The target was toxin ChpB from Betaproteobacteria, the toxic component of a bacterial toxin–antitoxin pair. The site was a surface of glycine-rich loops bordered by strands and a helix, and the binder was an antibody Fv, numbered sequentially along each chain.

Target sequence: MVGRHTSFDRGDIVRVSLNPVQGKELQGDMRPALVLSTRPFNQLGTALIAPITQGGSLARFAGFAVSLMGSGTETQGVVLVNAVRTLDLAARHAKKIEVAPDFVVEEALAKLRTIVD

Starting design: VH: DVQLQESGPSLVKPSQTLSLTCSVTGDEDNVKNGSWIRKFPGNRLEYMGFVSKEGEPYYNPSLKSRISITRDTSKNQYYLDLNSVTTEDTATYYCANTSFRYWGQGTLVTVSA VL: DIVLTQSPATLSVTPGNSVSLSCRASQSILKRLHWYQQKSHESPRLLIKYGSERNSGIPSRFSGSGSGTDFTLSINSVETEDFGMYFCQQIYTEVVTFGGGTKLEIK

Here is the predicted structure of the unmutated complex.
Amino acid sequence: MVGRHTSFDRGDIVRVSLNPVQGKELQGDMRPALVLSTRPFNQLGTALIAPITQGGSLARFAGFAVSLMGSGTETQGVVLVNAVRTLDLAARHAKKIEVAPDFVVEEALAKLRTIVD
Amino acid sequence: DVQLQESGPSLVKPSQTLSLTCSVTGDEDNVKNGSWIRKFPGNRLEYMGFVSKEGEPYYNPSLKSRISITRDTSKNQYYLDLNSVTTEDTATYYCANTSFRYWGQGTLVTVSA
Amino acid sequence: DIVLTQSPATLSVTPGNSVSLSCRASQSILKRLHWYQQKSHESPRLLIKYGSERNSGIPSRFSGSGSGTDFTLSINSVETEDFGMYFCQQIYTEVVTFGGGTKLEIK
């Protein structure tokens, strides 16, 4: 019964389809995302992630964006803490790209806390 | 180690396009993305933008109608195009990697009739 | 956009003495501030990352402190090779900005 779940952990930057519109032109648009939930939670089947984007968005103006600028990551853009969601990363064929620096993860979690506390 | 070097013309006429190349040696993964920065006379630094590993650019809003930053991963290079230059674009132009640890030596570009 | 104000604009010091350079941000940038040294005809040299982390190869006489809006670069026992321009840079947003610089010169 208990199958193998993804081994993704908090701080992983993954490439995953964030809007898997089944039958919608079969777009394979894989986007970067930051994993915010811990491995024990992720092993239950879904992970909490925040998308990473390079476009201008309301999140930048509202203070819910965490910039990757100057962090040393190969992934560039901003982590959108206001757009967090849970996804089955294994079912979406997510691939780990790299691990974000601790300060990026801590900033994202701090912003998330302001939403839920 | 990683080394960056800017190349291109040192003199450009007003209204023309300034085109510069950043060549990267030492680590192939570092050549896929990077930033452009310029320093005006009087020591003012301006961040111009970057191009990501995926080839997606970000531009300083002050320049976005005039600037293009692109890359060619097969040549370990990325590029700056600045359109419609004026004498106010006279500056020393630098390329730098995404962590800003490695900078090119800089190239002075003068915009003059 | 985030404005960085460096003070003083010029700082005259006798070698062997210690100095502090100030960078003040127009809004909190957490610890997302870098410090650079730039000597005449050279590219910027990254000294301090993230407010306080010394970049590799940088002498221990350089240190950074502060967070939020107020940041300080300290140079203990200034050496003759330390004279030149010092810039702060914020990397809190993608609209990266720099301070106007502090010139460190011999007294």

All structures and outcomes here came from computational prediction rather than measurement, and real binding may differ.

In the starting model, both antibody chains surrounded target Met69 and Gly70 with hydrophobic side chains. Salt bridges to target Arg15, Glu74 and Glu107 flanked this patch. Each design was built on the best one so far, the incumbent, and compared with it. Changes were carried forward only when a design ranked higher.

## Design 1: light-chain T93G

This change removed a CDR-L3 side chain that only grazed target Ser67. The design ranked lower. Gly93 made no lasting contact, and packing against target Met69, Glu74 and Gln76 thinned elsewhere. Glycine may have loosened a loop that positioned other residues.

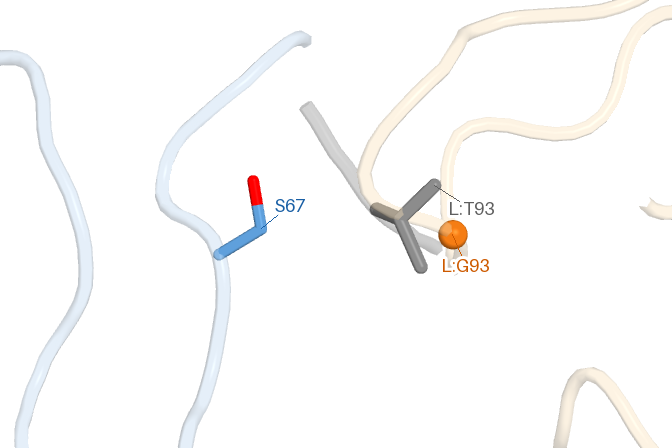
Light-chain T93G is shown with the old side chain in gray, the new residue in orange and target Ser67 in blue. Here and below, any dashes link polar atoms that lie close in one sampled model; the description keeps to bonds found in a majority of the models.

## Design 2: heavy-chain E54D + light-chain I91D

Heavy-chain Glu54 in CDR-H2 had formed a salt bridge with target Arg15, and light-chain Ile91 in CDR-L3 had rested against target Met69 and Gly70. The pair was predicted to impair binding severely. No reliable pose emerged. A shortened reach to Arg15 or a carboxylate buried beside Met69 could have been responsible, but the two were not separated.

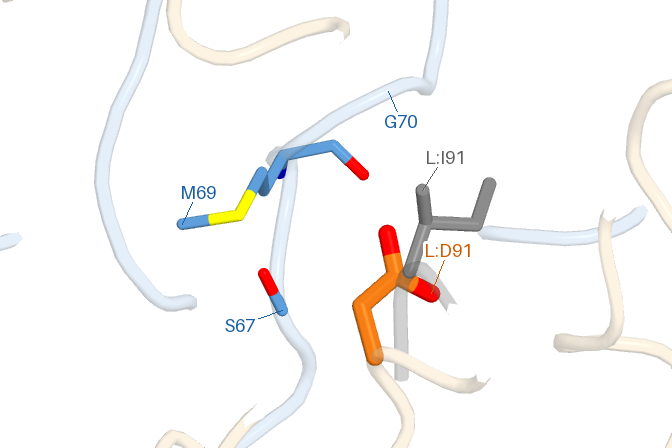
Light-chain I91D is shown with target Ser67, Met69 and Gly70.

## Design 3: heavy-chain S99T + light-chain Y92R

Heavy-chain Ser99 in CDR-H3 had brushed target Gly70 and Gly72, while light-chain Tyr92 in CDR-L3 lightly touched target Ser67 and Lys111. The modelled interface deteriorated. Thr99 packed against Gly72, but Arg92 brought a positive charge near Lys111, and heavy-chain Lys53 stopped packing against target Glu74. Repulsion was a plausible cause, though neither change was tested alone.

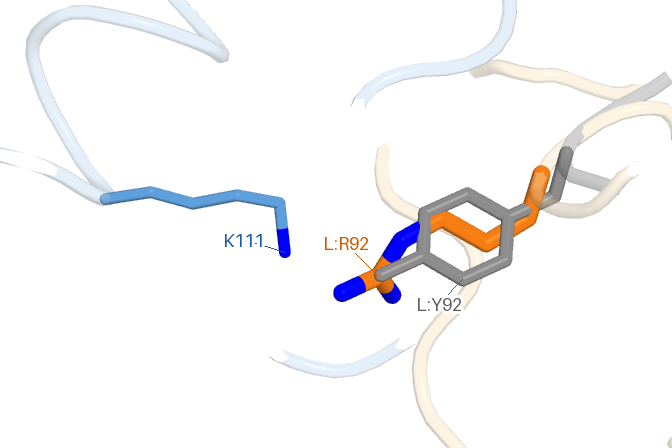
Light-chain Y92R is shown beside target Lys111.

## Design 4: heavy-chain F100N

The ring of Phe100 in CDR-H3 had lain against target Met69 and Gly70. With asparagine there, predicted binding was essentially unchanged, and the incumbent stayed. Asn100 had no stable partner, but light-chain His34 gained a hydrogen bond to the Gly70 backbone and light-chain Tyr50 met target Ser71. These gains may have offset the lost packing.

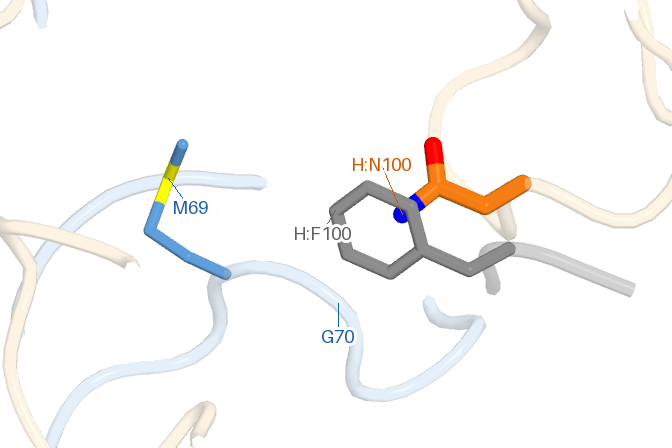
Heavy-chain F100N is shown with target Met69 and Gly70.

## Design 5: light-chain I91R

Arginine replaced the isoleucine that contacted target Met69 and Gly70. This design was expected to be a much weaker binder. It could not be placed on the target with confidence. A long, positively charged side chain probably fitted poorly in the largely nonpolar space around Met69.

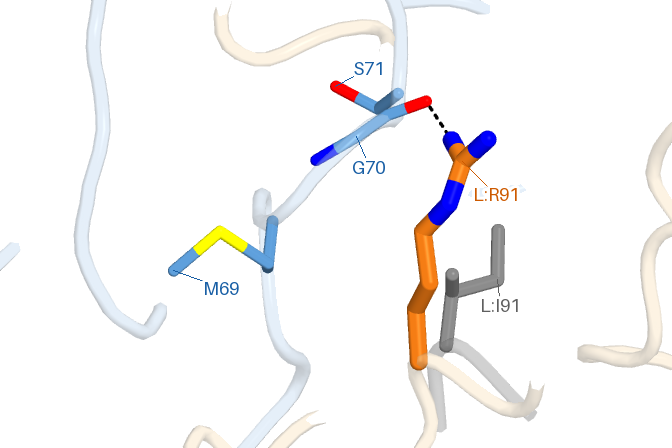
Light-chain I91R is shown with target Met69, Gly70 and Ser71.

## Design 6: heavy-chain N33V + light-chain I91E

Heavy-chain Asn33 in CDR-H1 had made marginal contact with target Glu74, and light-chain Ile91 again started against target Met69 and Gly70. The design ranked about level with the incumbent and was not kept. In a shifted pose, Val33 found no steady partner, while Glu91 packed against Met69 and used its backbone to hydrogen-bond to target Ser67. Charge was thus tolerable at position 91 in this pairing, perhaps because glutamate's methylene groups still offered some packing.

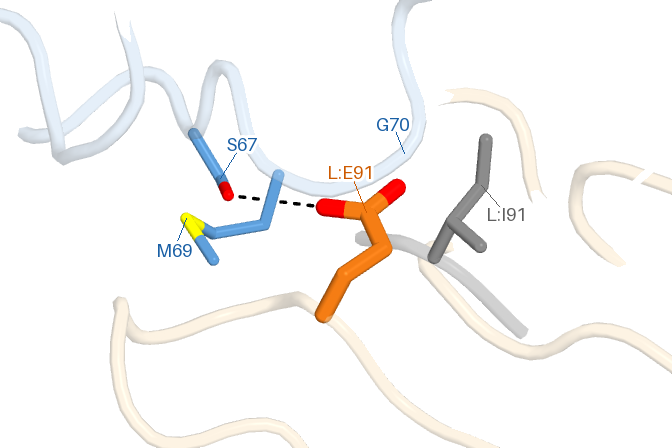
Light-chain I91E is shown with target Ser67, Met69 and Gly70.

## Design 7: light-chain V96Y

Val96 in CDR-L3 had been one of the side chains enclosing target Met69. Tyrosine was predicted to diminish binding sharply. The model settled on no dependable pose, and the likeliest explanation was that the large ring crowded the space Met69 needed.

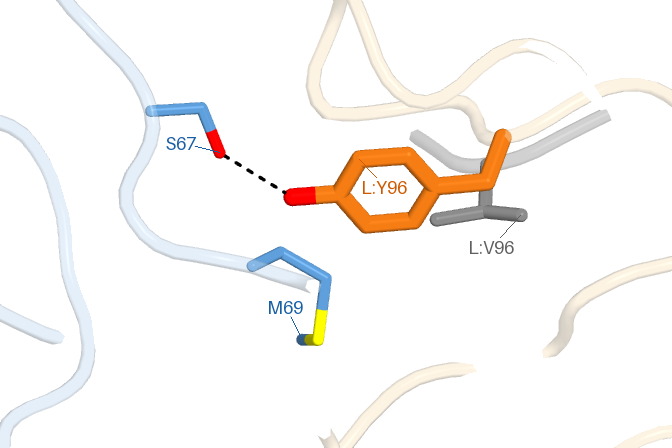
Light-chain V96Y is shown with target Ser67 and Met69.

## Design 8: light-chain R32F

Arg32 in CDR-L1 had hydrogen-bonded to the backbone of target Ser67, packed against target Phe103 and Glu107, and formed a salt bridge with the latter. The phenylalanine design ranked lower. Its pose was uncertain, but a purely nonpolar ring could supply neither polar interaction, which may account for the decline.

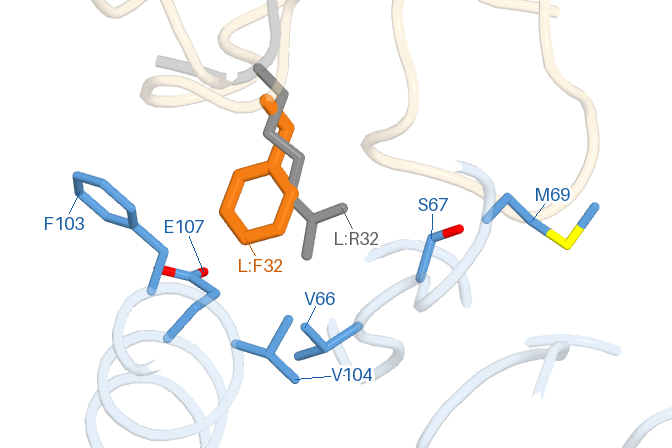
Light-chain R32F is shown among target residues including Ser67, Phe103 and Glu107.

## Design 9: light-chain R32I

The same arginine, spanning target Ser67, Phe103 and Glu107, became isoleucine. Predicted binding was greatly impaired. Again there was no trustworthy pose. Isoleucine also lacks a side-chain hydrogen-bond donor, and its short, branched shape may have covered this surface less well than a ring.

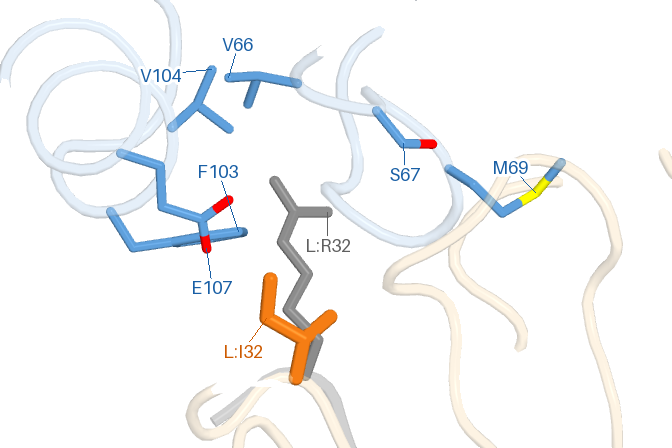
Light-chain R32I is laid onto the earlier design's pose, near target Ser67, Phe103 and Glu107.

## Design 10: light-chain Y92L

Tyr92 had only skimmed target Ser67 and Lys111. Leucine was predicted to improve binding, and this design became the incumbent. Leu92 itself still made little contact with Ser67. Elsewhere, heavy-chain Glu54 gained a hydrogen bond to target Gln54, and light-chain Glu94 exchanged packing against target Val78 for Met69. The smaller residue may have let the loop settle differently, but its own contacts did not explain the gain.

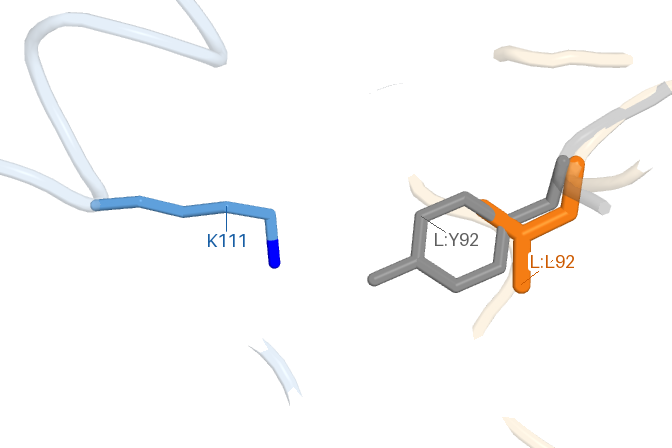
Light-chain Y92L is shown beside target Lys111.

## Design 11: heavy-chain E56N + light-chain R32Y

In the incumbent, heavy-chain Glu56 in CDR-H2 just reached target Gly55, while light-chain Arg32 engaged target Ser67, Phe103 and Glu107. The modelled interface improved, and both changes were carried forward.

The pose shifted. Tyr32 packed against target Val66 and Ser67 and hydrogen-bonded to the Ser67 backbone and to Glu107, whose salt bridge passed to light-chain Lys31. Asn56 only grazed target Arg15, which now paired with heavy-chain Glu54. Tyrosine's hydroxyl plausibly supplied what phenylalanine and isoleucine lacked, although the gain could not be assigned to either change alone.

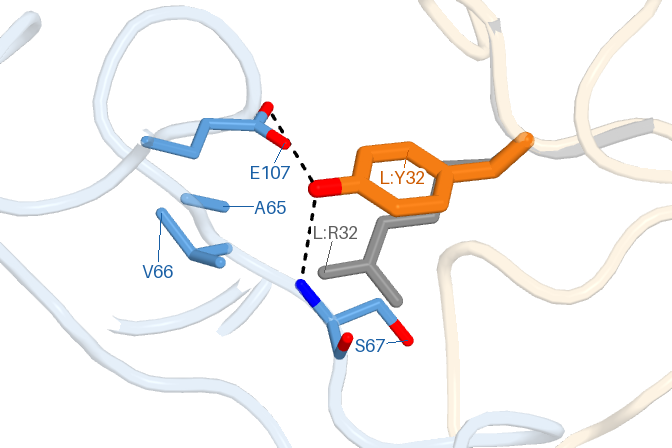
Light-chain R32Y is shown with target Ala65, Val66, Ser67 and Glu107, the old binder laid onto the new pose.

## Design 12: heavy-chain N56S + T98N

Asn56 had been at the edge of contact with target Arg15. Thr98 in CDR-H3 had packed against target Gln76 and shared a backbone-to-backbone hydrogen bond with target Gly70. The result was expected to be a weaker binder. Ser56 held no contact, while Asn98 kept the Gly70 bond but left Gln76 to bond with the backbones of target Gly72 and Thr73. Heavy-chain Glu54 also came near target Glu74, so repulsion or lost packing may have outweighed the new bonds.

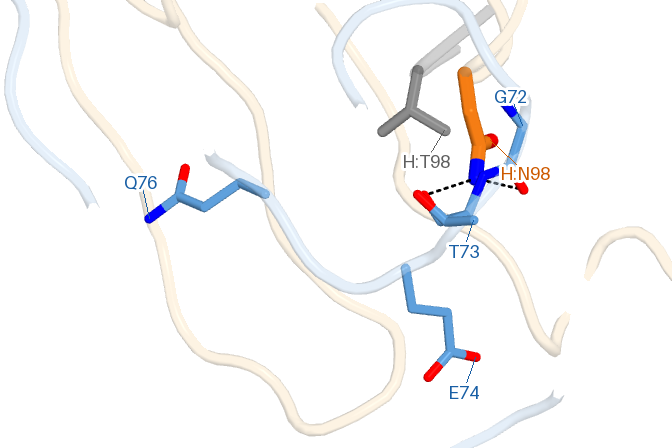
Heavy-chain T98N is shown with target Gly72, Thr73, Glu74 and Gln76.

## Design 13: light-chain I91L + E94D

Ile91 had contacted target Met69 and bonded through its backbone to target Ser67. Glu94, also in CDR-L3, had lain against target Gln54, Gly55, Met69 and Gly77, with a hydrogen bond to the Gly55 backbone. Together the changes were predicted to boost binding, giving a new incumbent.

Leu91 preserved both interactions, and Asp94 kept the Gly55 bond and the packing against Gln54 and Met69. Light-chain Tyr50 in CDR-L2 gained hydrogen bonds to the backbones of target Met69 and Ser71, although heavy-chain Thr98 lost its bond to target Gly70 and light-chain Lys31 lost its salt bridge. The two conservative changes may jointly have seated the target loop better against Tyr50.

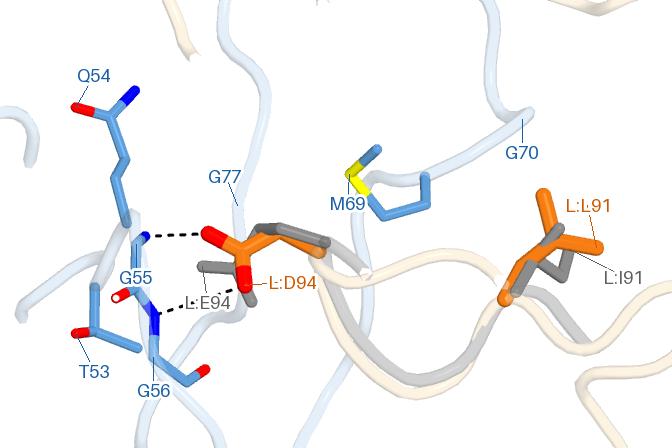
Light-chain I91L + E94D is shown among target residues including Gln54, Gly55, Met69 and Gly77.

## Design 14: heavy-chain T98N + light-chain V96I

Heavy-chain Thr98 now bonded to the backbone of target Thr73 and packed against target Gln76, while light-chain Val96 scarcely reached target Met69. The ranking hardly moved, so the incumbent remained. Asn98 again traded Gln76 for target Gly72, Ile96 packed against Met69, and light-chain Lys31 regained its salt bridge to target Glu107. Gains and losses may have cancelled, or both changes may have been neutral.

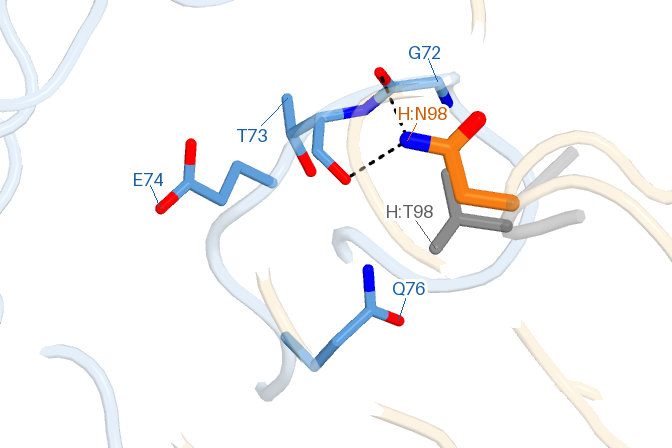
Heavy-chain T98N is shown alongside target Gly72, Thr73, Glu74 and Gln76.

## Design 15: heavy-chain T98H

Histidine replaced the threonine that touched target Thr73 and Gln76. The change was predicted to diminish binding. His98 packed against target Gly72 and bonded to its backbone, but made neither original contact. The compact threonine probably matched this turn of the loop better.

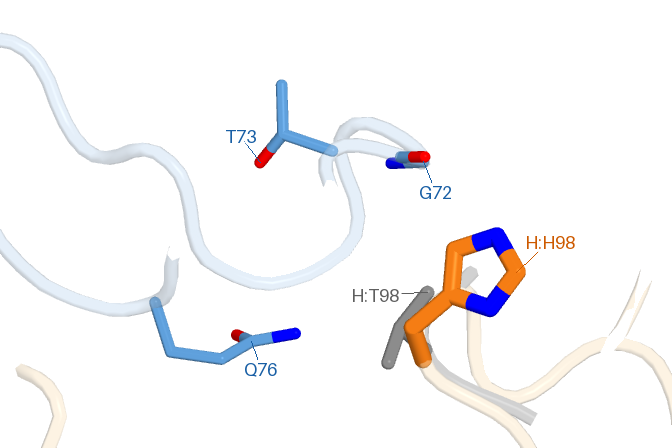
Heavy-chain T98H is shown with target Gly72, Thr73 and Gln76.

## Design 16: light-chain D94L

Asp94 had packed against target Gln54 and Met69 and hydrogen-bonded to the backbone of target Gly55. With leucine, the design ranked lower. Leu94 retained the packing and added target Gly77 but lost the hydrogen bond, suggesting that satisfying this backbone mattered more than extra nonpolar contact.

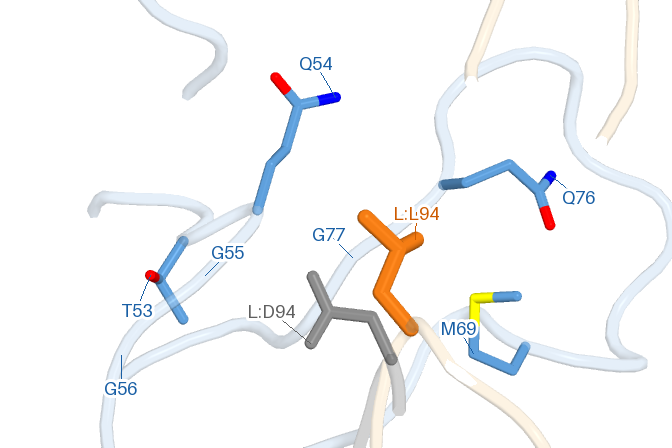
Light-chain D94L is shown among target residues including Gln54, Gly55, Met69 and Gly77.

## Design 17: heavy-chain E54S + light-chain V96I

Heavy-chain Glu54 had held the salt bridge to target Arg15, and light-chain Val96 had only brushed target Met69. Binding was predicted to stay about the same, and neither change was adopted. Ser54 hydrogen-bonded to target Glu74 instead, and Ile96 packed against Met69. These contacts may have compensated for the missing salt bridge.

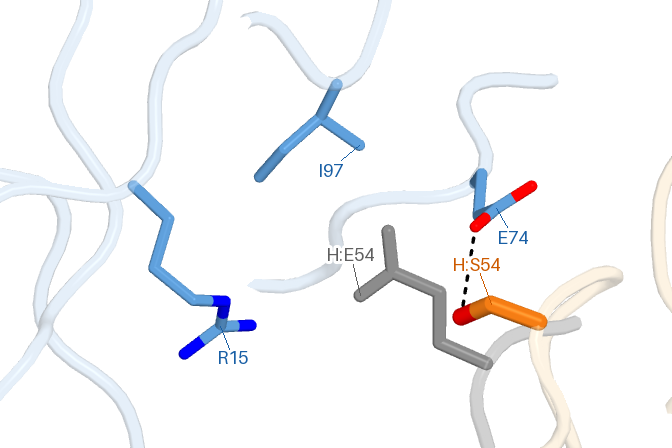
Heavy-chain E54S is shown with target Arg15, Glu74 and Ile97.

## The final design

Design 13 was the best overall and ranked far higher than the start, with a confidently predicted interface. It carried heavy-chain E56N and light-chain R32Y + I91L + Y92L + E94D.

Final sequence: VH: DVQLQESGPSLVKPSQTLSLTCSVTGDEDNVKNGSWIRKFPGNRLEYMGFVSKEGNPYYNPSLKSRISITRDTSKNQYYLDLNSVTTEDTATYYCANTSFRYWGQGTLVTVSA VL: DIVLTQSPATLSVTPGNSVSLSCRASQSILKYLHWYQQKSHESPRLLIKYGSERNSGIPSRFSGSGSGTDFTLSINSVETEDFGMYFCQQLLTDVVTFGGGTKLEIK

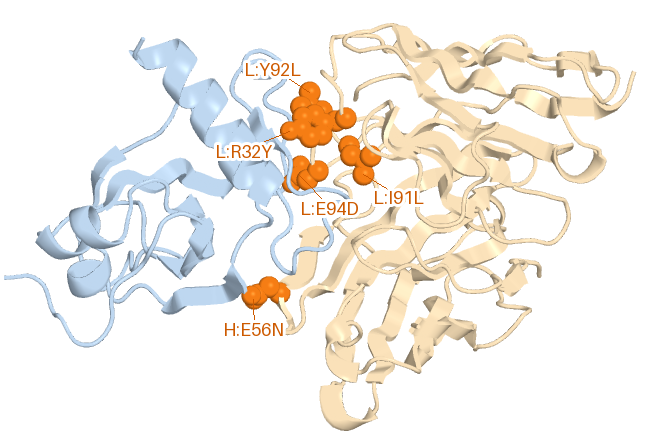
The whole final complex is shown with the target in pale blue, the binder in pale orange and the side chains that differ from the start as orange spheres.

## What the predictions favored

The predictions favored a binder that packed around target Met69 and hydrogen-bonded to the exposed loop backbone nearby. Light-chain Tyr32 bonded to the backbone of target Ser67, light-chain Tyr50 to that of target Met69 through Ser71, and light-chain Asp94 to that of target Gly55. Moderate-sized aliphatic residues suited the neighboring light-chain positions: leucine at 91 and 92, and valine or isoleucine at 96.

A small polar threonine suited heavy-chain position 98, against target Thr73 and Gln76, while heavy-chain Asn33 and Lys53 held target Glu74. Heavy-chain Phe100 and Glu54 also made contacts but appeared replaceable in the designs tried.

The light-chain choices to avoid were arginine at 91, a large ring at 96, glycine at 93, and side chains unable to hydrogen-bond at 32 or 94. Histidine at heavy-chain 98 was also disfavored. Light-chain Asp91 and Arg92, the latter close to target Lys111, were suspect too, though each was seen only alongside another change.